# A nanobody against a replicative DNA helicase from Bacillaceae

A cysteine sat on one of the helices of this binding site, among aliphatic side chains and a few polar and acidic ones. It belonged to a replicative DNA helicase from Bacillaceae, and the binder was a 118-residue nanobody. All structures and binding effects described here came from computation, with none measured.

Target sequence: MTSKLFNQEAEQAVLGAILVEGSLIHECTLLPMHFSPGSHQLIFQAMRGVGGSRQEVDIVSVTTKLGDLLGQVGGLNYLCDLADTVPTTANFTFYEGSI

Starting binder: EVQLVESGGGLVQPGGSLRLSCAASDYLFNIALMGWYRQAPGKGREFVAAILSSGNTIYADSVKGRFTISRDNSKNTVYLQMNSLRAEDTAVYYCAAVKSSDLGETYWGQGTQVTVSS

Predicted structure:
Amino acid sequence: MTSKLFNQEAEQAVLGAILVEGSLIHECTLLPMHFSPGSHQLIFQAMRGVGGSRQEVDIVSVTTKLGDLLGQVGGLNYLCDLADTVPTTANFTFYEGSI
Amino acid sequence: EVQLVESGGGLVQPGGSLRLSCAASDYLFNIALMGWYRQAPGKGREFVAAILSSGNTIYADSVKGRFTISRDNSKNTVYLQMNSLRAEDTAVYYCAAVKSSDLGETYWGQGTQVTVSS
Repeated sequence: MTSKLFNQEAEQAVLGAILVEGSLIHECTLLPMHFSPGSHQLIFQAMRGVGGSRQEVDIVSVTTKLGDLLGQVGGLNYLCDLADTVPTTANFTFYEGSI
Repeated sequence: EVQLVESGGGLVQPGGSLRLSCAASDYLFNIALMGWYRQAPGKGREFVAAILSSGNTIYADSVKGRFTISRDNSKNTVYLQMNSLRAEDTAVYYCAAVKSSDLGETYWGQGTQVTVSS
């Protein structure tokens, strides 16, 4: 039970960190399947797609990459909430390792 | 189509302040997201801040606490208040918008120059 809650917080921290510092997508070793809920997998897939095209990963580029799928991941409000939960990107490797 | 016109750029000393404006050319009820980017010479375009139609805001880590994005819906205008400016903030600042009716497309302004120099 506790590990489920910790893993979700770690997933949110990873995604939020990438939204505020998009270069982290290139340092991330995770795959979409490492994320538990389908919504997090879709968000991460969009981030990889943007990064693979050498575009900056941010809330605008992720939103446009998701397109019609945006509602399935909780909308712009959820993406904004993810970005707001990350006090610093300095702990990115710790959160990545917890997934 | 949406045209975006930035204004408010200029030359300012380190530690100074500027306020940028971005006005949309037509009357848009459903802009899902508006934001600011910047591009310094020799660098790629960098995300700065965004504001959702809900009023929620997102900031790049490098500008948190110094920049404030806001929106005036009656004017279809978004503002970027830039305080405590540093030399590394020197760039062309671009406005971006995403319409709610077409989330797959980003509209861009032509940019406004901000130069932070003593």

Numbering runs sequentially along each chain and follows no antibody scheme.

In the starting model, binder L33 in CDR1 lay against target I59, V60 and L76. Framework residues Y37 and F47 met the region around target D58, to which Y37 formed a hydrogen bond. CDR2 covered target L76, N77, C80 and A83, while CDR3 reached target T64, G67 and L70.

Each design was built on, and compared with, the best one so far, called the parent sequence. Swaps always refer to the binder.

## I58R

The I58R variant, modelled in complex with the target, was seemingly a far weaker binder. Binder I58, in CDR2, had rested against target I59, C80 and A83, and with arginine no reliable binding arrangement emerged. A long, charged side chain probably suited this nonpolar patch poorly.

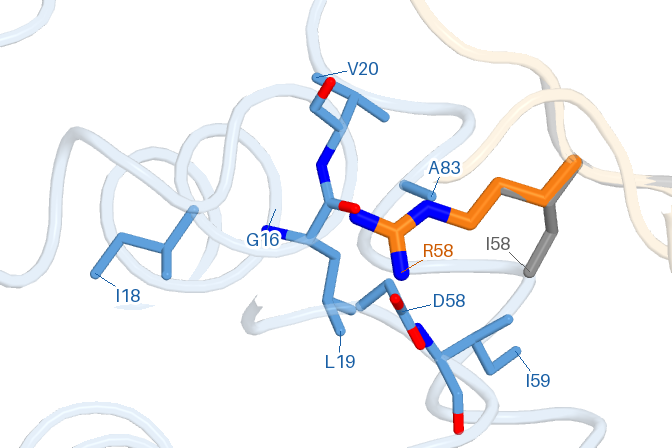
I58R laid onto the parent's pose, with the old side chain gray, the new one orange, and target residues including L19, V20, I59 and A83 blue. Each close-up shows one of several predicted models, with close polar atoms joined by dashes; only those that persist from model to model count as bonds in the text.

## L52N, N56T and T106K

In this binder, L52N, N56T and T106K greatly reduced predicted binding. In CDR2, L52 had touched target L76 and N56 target C80, while T106 in CDR3 had grazed target V60 and T64. The new complex could not be modelled reliably. Polar asparagine or charged lysine beside aliphatic residues may have been costly, but neither was tested alone.

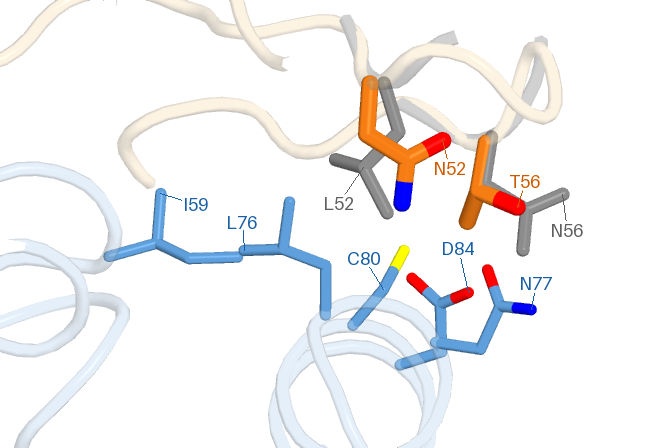
L52N and N56T laid onto the parent's pose, near target I59, L76, N77 and C80.

## N56Y, I58L and G104A

Compared with the parent sequence, the binder carrying N56Y, I58L and G104A showed a large loss of predicted affinity. Binder N56 and I58 had shared target C80, and G104 in CDR3 had brushed target T64. The variant's placement was uncertain. Bulky tyrosine and differently branched leucine may have crowded the cysteine, though the effects could not be separated.

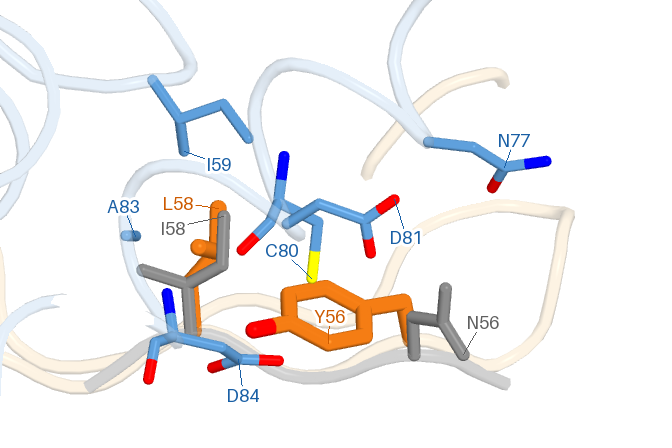
I58L and N56Y laid onto the parent's pose, near target I59, N77, C80 and A83.

## L33E, I58P and L103F

With L33E, I58P and L103F introduced, computed affinity fell steeply, and no dependable pose remained. Binder L33 and I58 had both contacted target I59, while L103 in CDR3 had met target G67 and L70. A charge among hydrophobic residues, a backbone-constraining proline and a larger ring were all plausible causes.

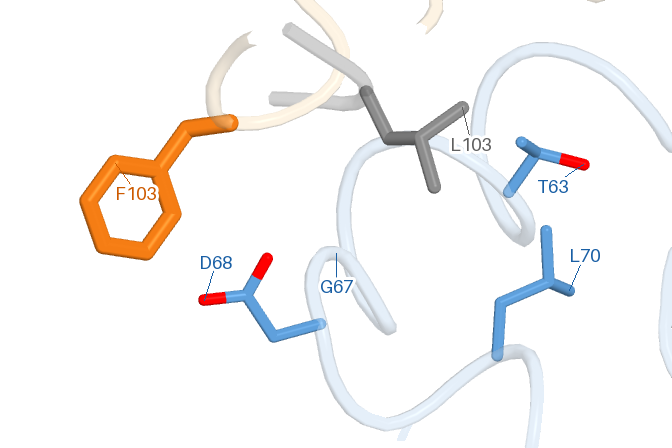
L103F laid onto the parent's pose, near target T63, G67, D68 and L70.

## L52H, S54P and I58T

The L52H, S54P and I58T swaps were together about neutral for predicted affinity. Binder H52 kept the contact with target L76, and T58, branched at its beta carbon like isoleucine, kept target I59 and A83 but lost C80. Proline removed the hydrogen bond from binder S54 to target N77, while binder N56 gained one to that residue, perhaps compensating. The parent sequence was retained.

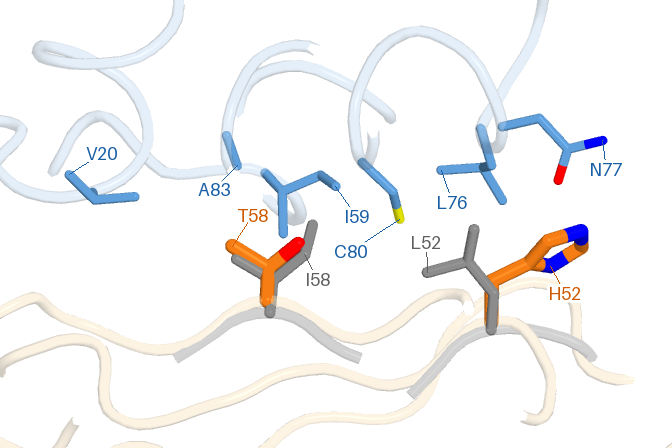
I58T and L52H beside target I59, L76, C80 and A83.

## V98N

Following V98N, the binder was predicted to bind much more weakly. This CDR3 valine had leaned on target T64, and the asparagine variant had no trustworthy placement. A polar amide may have been a poor partner for the threonine's methyl group, or may have unsettled the loop.

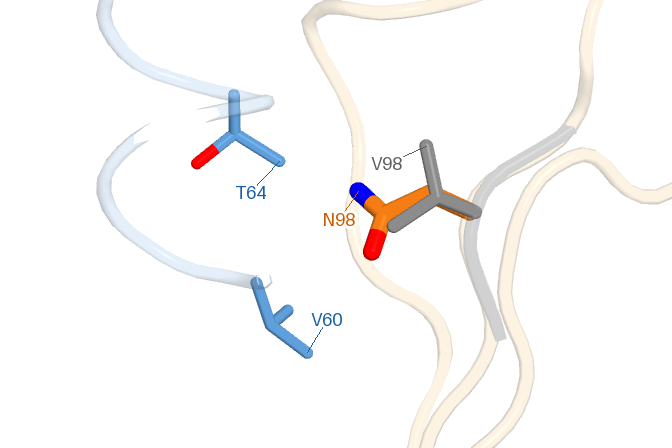
V98N laid onto the parent's pose, near target V60 and T64.

## Y59G

The modelled Y59G variant appeared to be a stronger binder and became the parent sequence. Tyrosine and glycine at this CDR2 position both only skimmed target V20, so the contacts did not explain the gain. Glycine may have let the neighboring backbone settle differently.

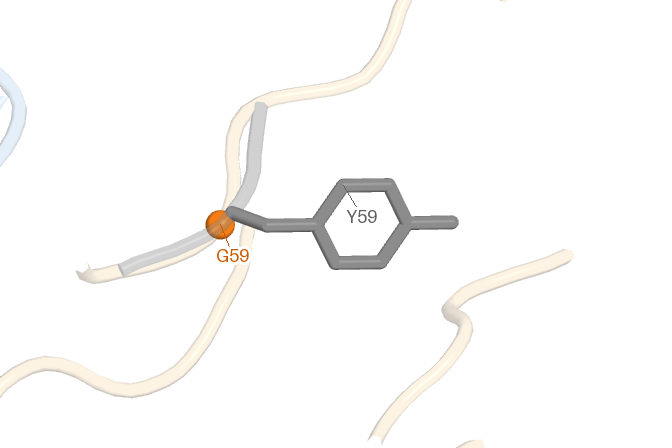
Y59G, with no target residue close enough to be drawn.

## A32Y and T57H

In the Y59G background, A32Y and T57H sharply reduced computed binding. Binder A32 in CDR1 had been at the edge of target L76, and T57 in CDR2 at the edge of target C80 and D84. The variant's pose was unreliable. Both swaps put rings where small side chains had been, so crowding was one possibility.

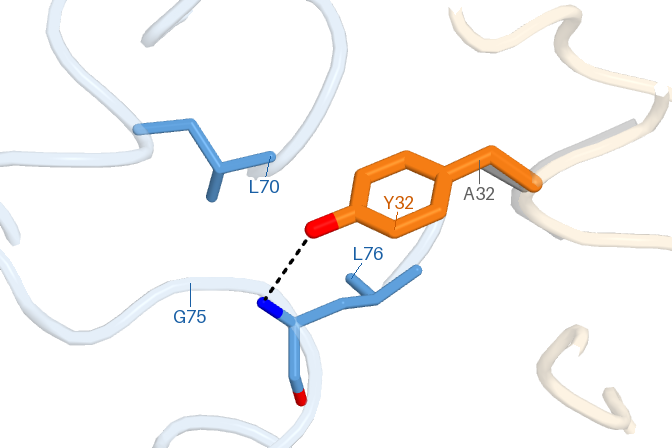
A32Y near target L70, G75 and L76.

## L52R, L103V and E105N

Relative to the parent sequence, the binder carrying L52R, L103V and E105N lost a great deal of predicted affinity, and no clear binding mode was found. Arginine brought a charge to the position facing target L76, while valine shortened the side chain that had reached target G67 and L70. Binder E105 in CDR3 had only brushed target T64. No one swap could be blamed.

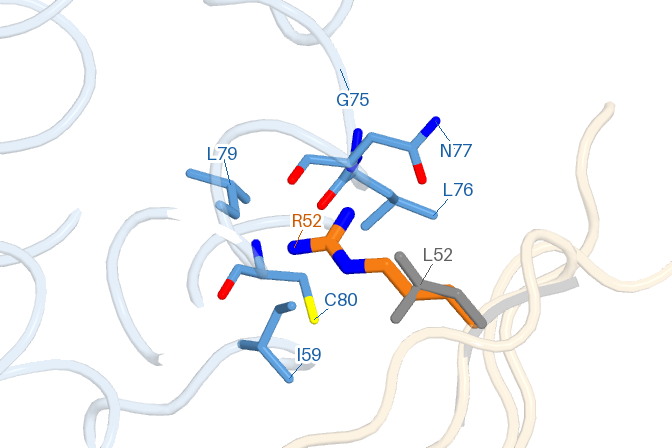
L52R laid onto the parent's pose, near target I59, L76, N77 and C80.

## S54Y and L103F

Once S54Y and L103F were introduced, predicted affinity dropped heavily. Large aromatics replaced the serine bonded to target N77 and the leucine against target G67 and L70, and the complex became uncertain. L103F had now appeared in two much weaker predicted binders, although never alone.

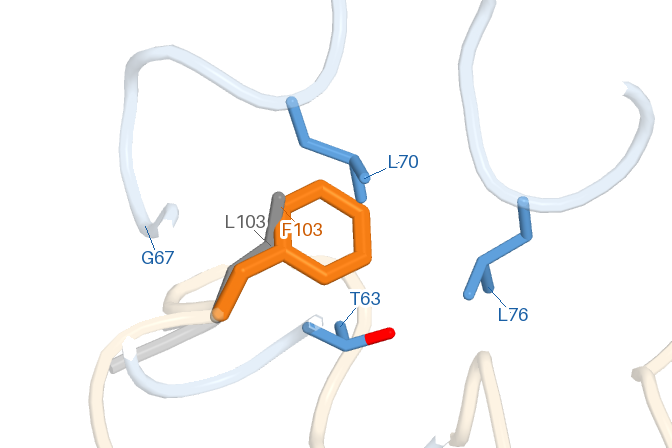
L103F near target T63, G67, L70 and L76.

## S54I and E105S

The S54I and E105S swaps reduced modelled affinity. Isoleucine has no side-chain hydrogen-bonding group, and binder I54 merely grazed target N77. Position 105 stayed marginal to target T64. The lost bond may have mattered here because, unlike in the design containing S54P, no new bond appeared in its place.

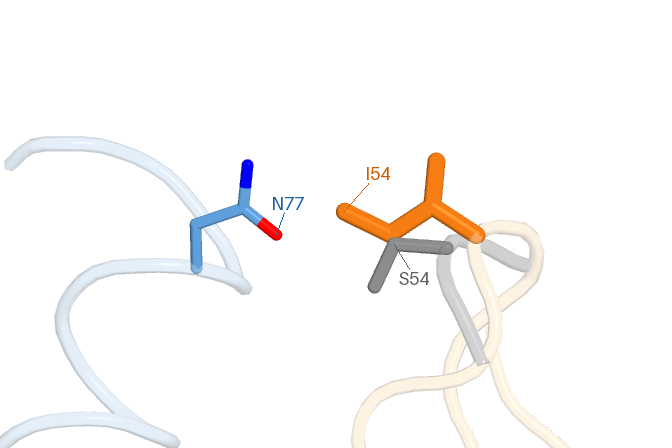
S54I beside target N77.

## S101E and G104S

Following S101E and G104S, both in CDR3, the binder was expected to bind more strongly, and both swaps were carried forward. Position 101 had no lasting target contact before or after, and position 104 still only brushed target T64. Binder V98 even lost its contact with target T64, as did binder L103 with target G67. The contacts left this gain unexplained.

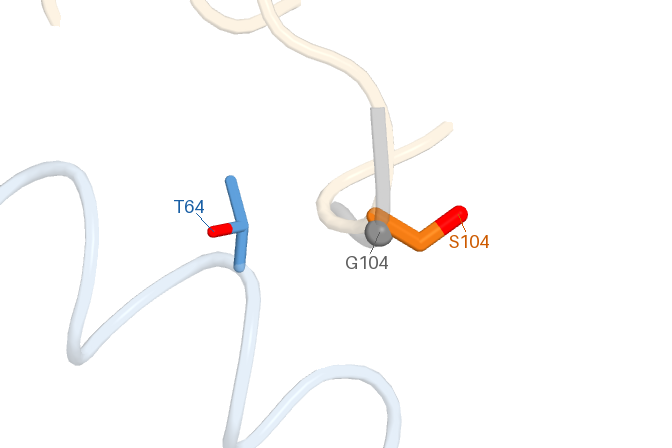
G104S beside target T64.

## L28P, N56A and T106V

The variant with L28P, N56A and T106V looked like a stronger binder in the model and became the parent sequence. Position 28 in CDR1 made no consistent target contact either way. Binder N56 had by now been hydrogen-bonding to target N77; alanine gave that up but stayed against target C80.

Binder V106 settled onto target V60, which threonine had only grazed. Exchanging a hydroxyl for a methyl beside a valine made chemical sense, though the credit belonged to the group of swaps.

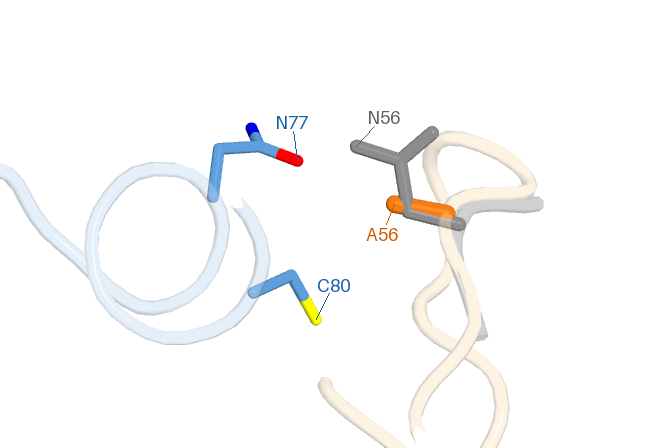
N56A beside target N77 and C80.

## L52I

In this binder, L52I boosted predicted binding and was carried forward. Leucine had by this stage been touching target L76, N77 and C80, and isoleucine touched the same residues. With partners and hydrophobicity unchanged, the gain probably came from shape, as branching nearer the backbone may have fitted the helix better or steadied CDR2.

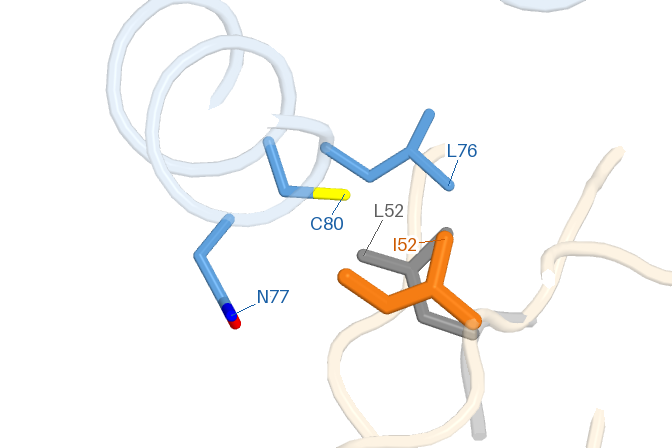
L52I beside target L76, N77 and C80.

## S54R and S104V

Against the parent sequence, the binder carrying S54R and S104V showed essentially no change in computed affinity, and the swaps were not kept. Where serine had hydrogen-bonded to target N77, arginine engaged both its side chain and backbone and formed a salt bridge with target D81. Binder V104 pressed against target T63 and T64. Binder E101 reached target L70 and L76, bonding to the latter's backbone, while binder L103 lost target L70.

The costs of ordering arginine and stripping water from charged groups may have offset the added contacts.

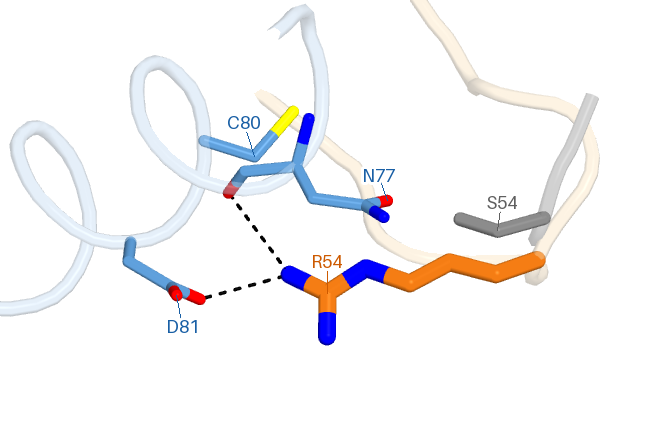
S54R beside target N77, C80 and D81.

## I58M, G59V and L103M

With I58M, G59V and L103M in place, predicted affinity fell. Binder I58 now spanned target L19, V20, I59, C80 and A83, and methionine kept all but C80. Binder V59, like glycine, hardly reached target V20. Binder M103 held target L70 but traded G67, which leucine had regained, for T63. The flexible methionines may have fitted less snugly, though losing the glycine could also have contributed.

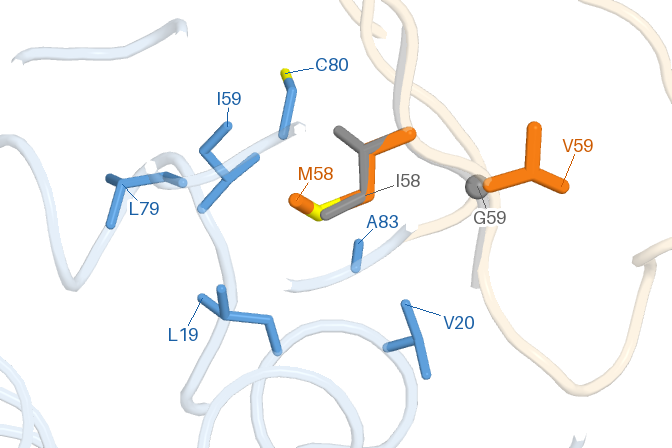
I58M and G59V near target L19, V20, I59, C80 and A83.

## L33R

The L33R swap severely reduced predicted affinity. The leucine had nestled among target I59, V60 and L76, and arginine left no credible pose. Together with the earlier design containing L33E, this suggested that the hydrophobic cluster accepted neither sign of charge.

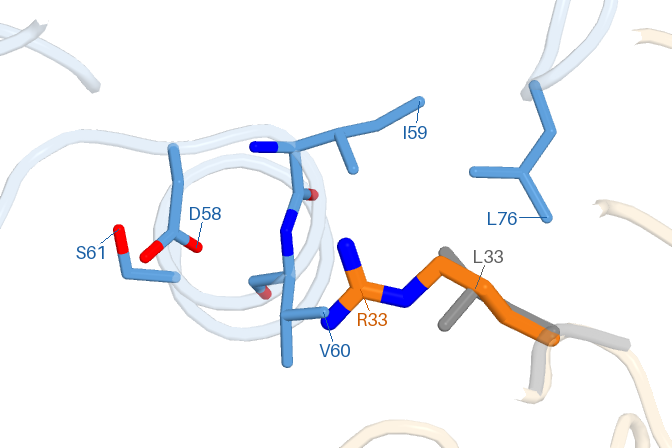
L33R laid onto the parent's pose, near target D58, I59, V60 and L76.

## A56G, I58L and G59F

Following A56G, I58L and G59F, the binder was computed to bind more weakly. Without its methyl group, binder position 56 scarcely reached target C80. Binder L58 kept target I59, C80 and A83 but lost L19 and V20, and the ring of F59 only skimmed V20. Thinner nonpolar coverage was a likely, though unproven, cause.

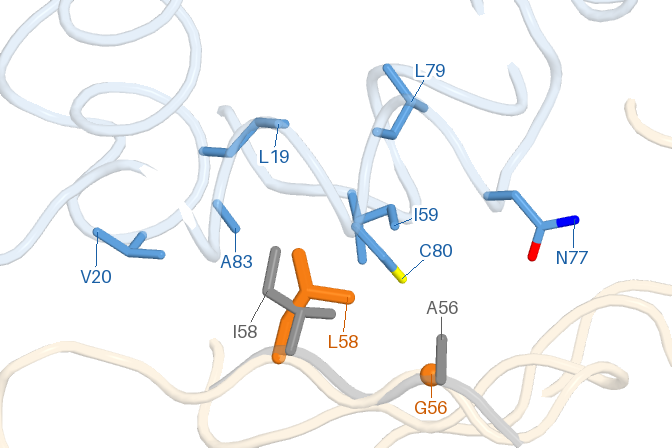
I58L and A56G near target L19, V20, I59, C80 and A83.

## I58M

The I58M variant, modelled with the target, was seemingly a weaker binder. Methionine retained target L19, I59, C80 and A83 but let go of V20. This isolated swap showed that hydrophobicity alone was not enough at binder position 58, and suggested that isoleucine's compact, branched shape mattered.

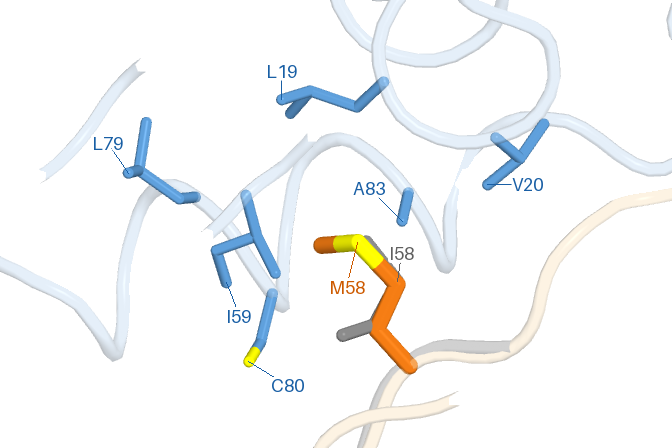
I58M beside target L19, V20, I59, C80 and A83.

## The final design

The best design overall was the one completed by L52I, which also carried L28P, N56A, Y59G, S101E, G104S and T106V. It was predicted to bind far more strongly than the starting binder, with a confidently modelled interface.

Final binder: EVQLVESGGGLVQPGGSLRLSCAASDYPFNIALMGWYRQAPGKGREFVAAIISSGATIGADSVKGRFTISRDNSKNTVYLQMNSLRAEDTAVYYCAAVKSEDLSEVYWGQGTQVTVSS

The modelled footprint had spread to target L19 and V20. In the framework, binder D61 made a backbone hydrogen bond with target V20 and also bonded to target T89, although it lay near the like-charged target E21. Binder K64 hydrogen-bonded to the backbone of target V86 and P87.

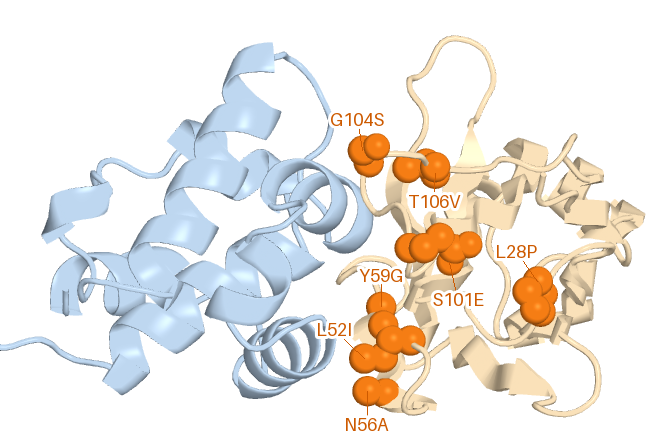
The whole final complex, with the target pale blue, the binder pale orange, and side chains that differ from the start as orange spheres.

## What this target wants from a binder

The predictions favored well-shaped aliphatic side chains at the center: binder L33 against target I59, V60 and L76, binder I52 against target L76, N77 and C80, and binder I58 across target L19, V20, I59, C80 and A83. The best design added a small A56 at the cysteine, L103 at target G67 and L70, and V106 at target V60, though none of these was tested in isolation. Glycine was favored over tyrosine at binder position 59.

Polar contacts lay around this core, with serine sufficient at binder position 54 opposite target N77. Framework Y37 and F47 at target D58, along with D61 and K64, also carried the interface but were never varied.

The predictions argued against charge at binder positions 33 and 58, methionine at 58 and asparagine at 98. Less certainly, because those swaps came in groups, they disfavored arginine or asparagine at 52 and aromatic rings at 32, 54, 56, 57 and 103. Extra contacts alone did not guarantee higher predicted affinity.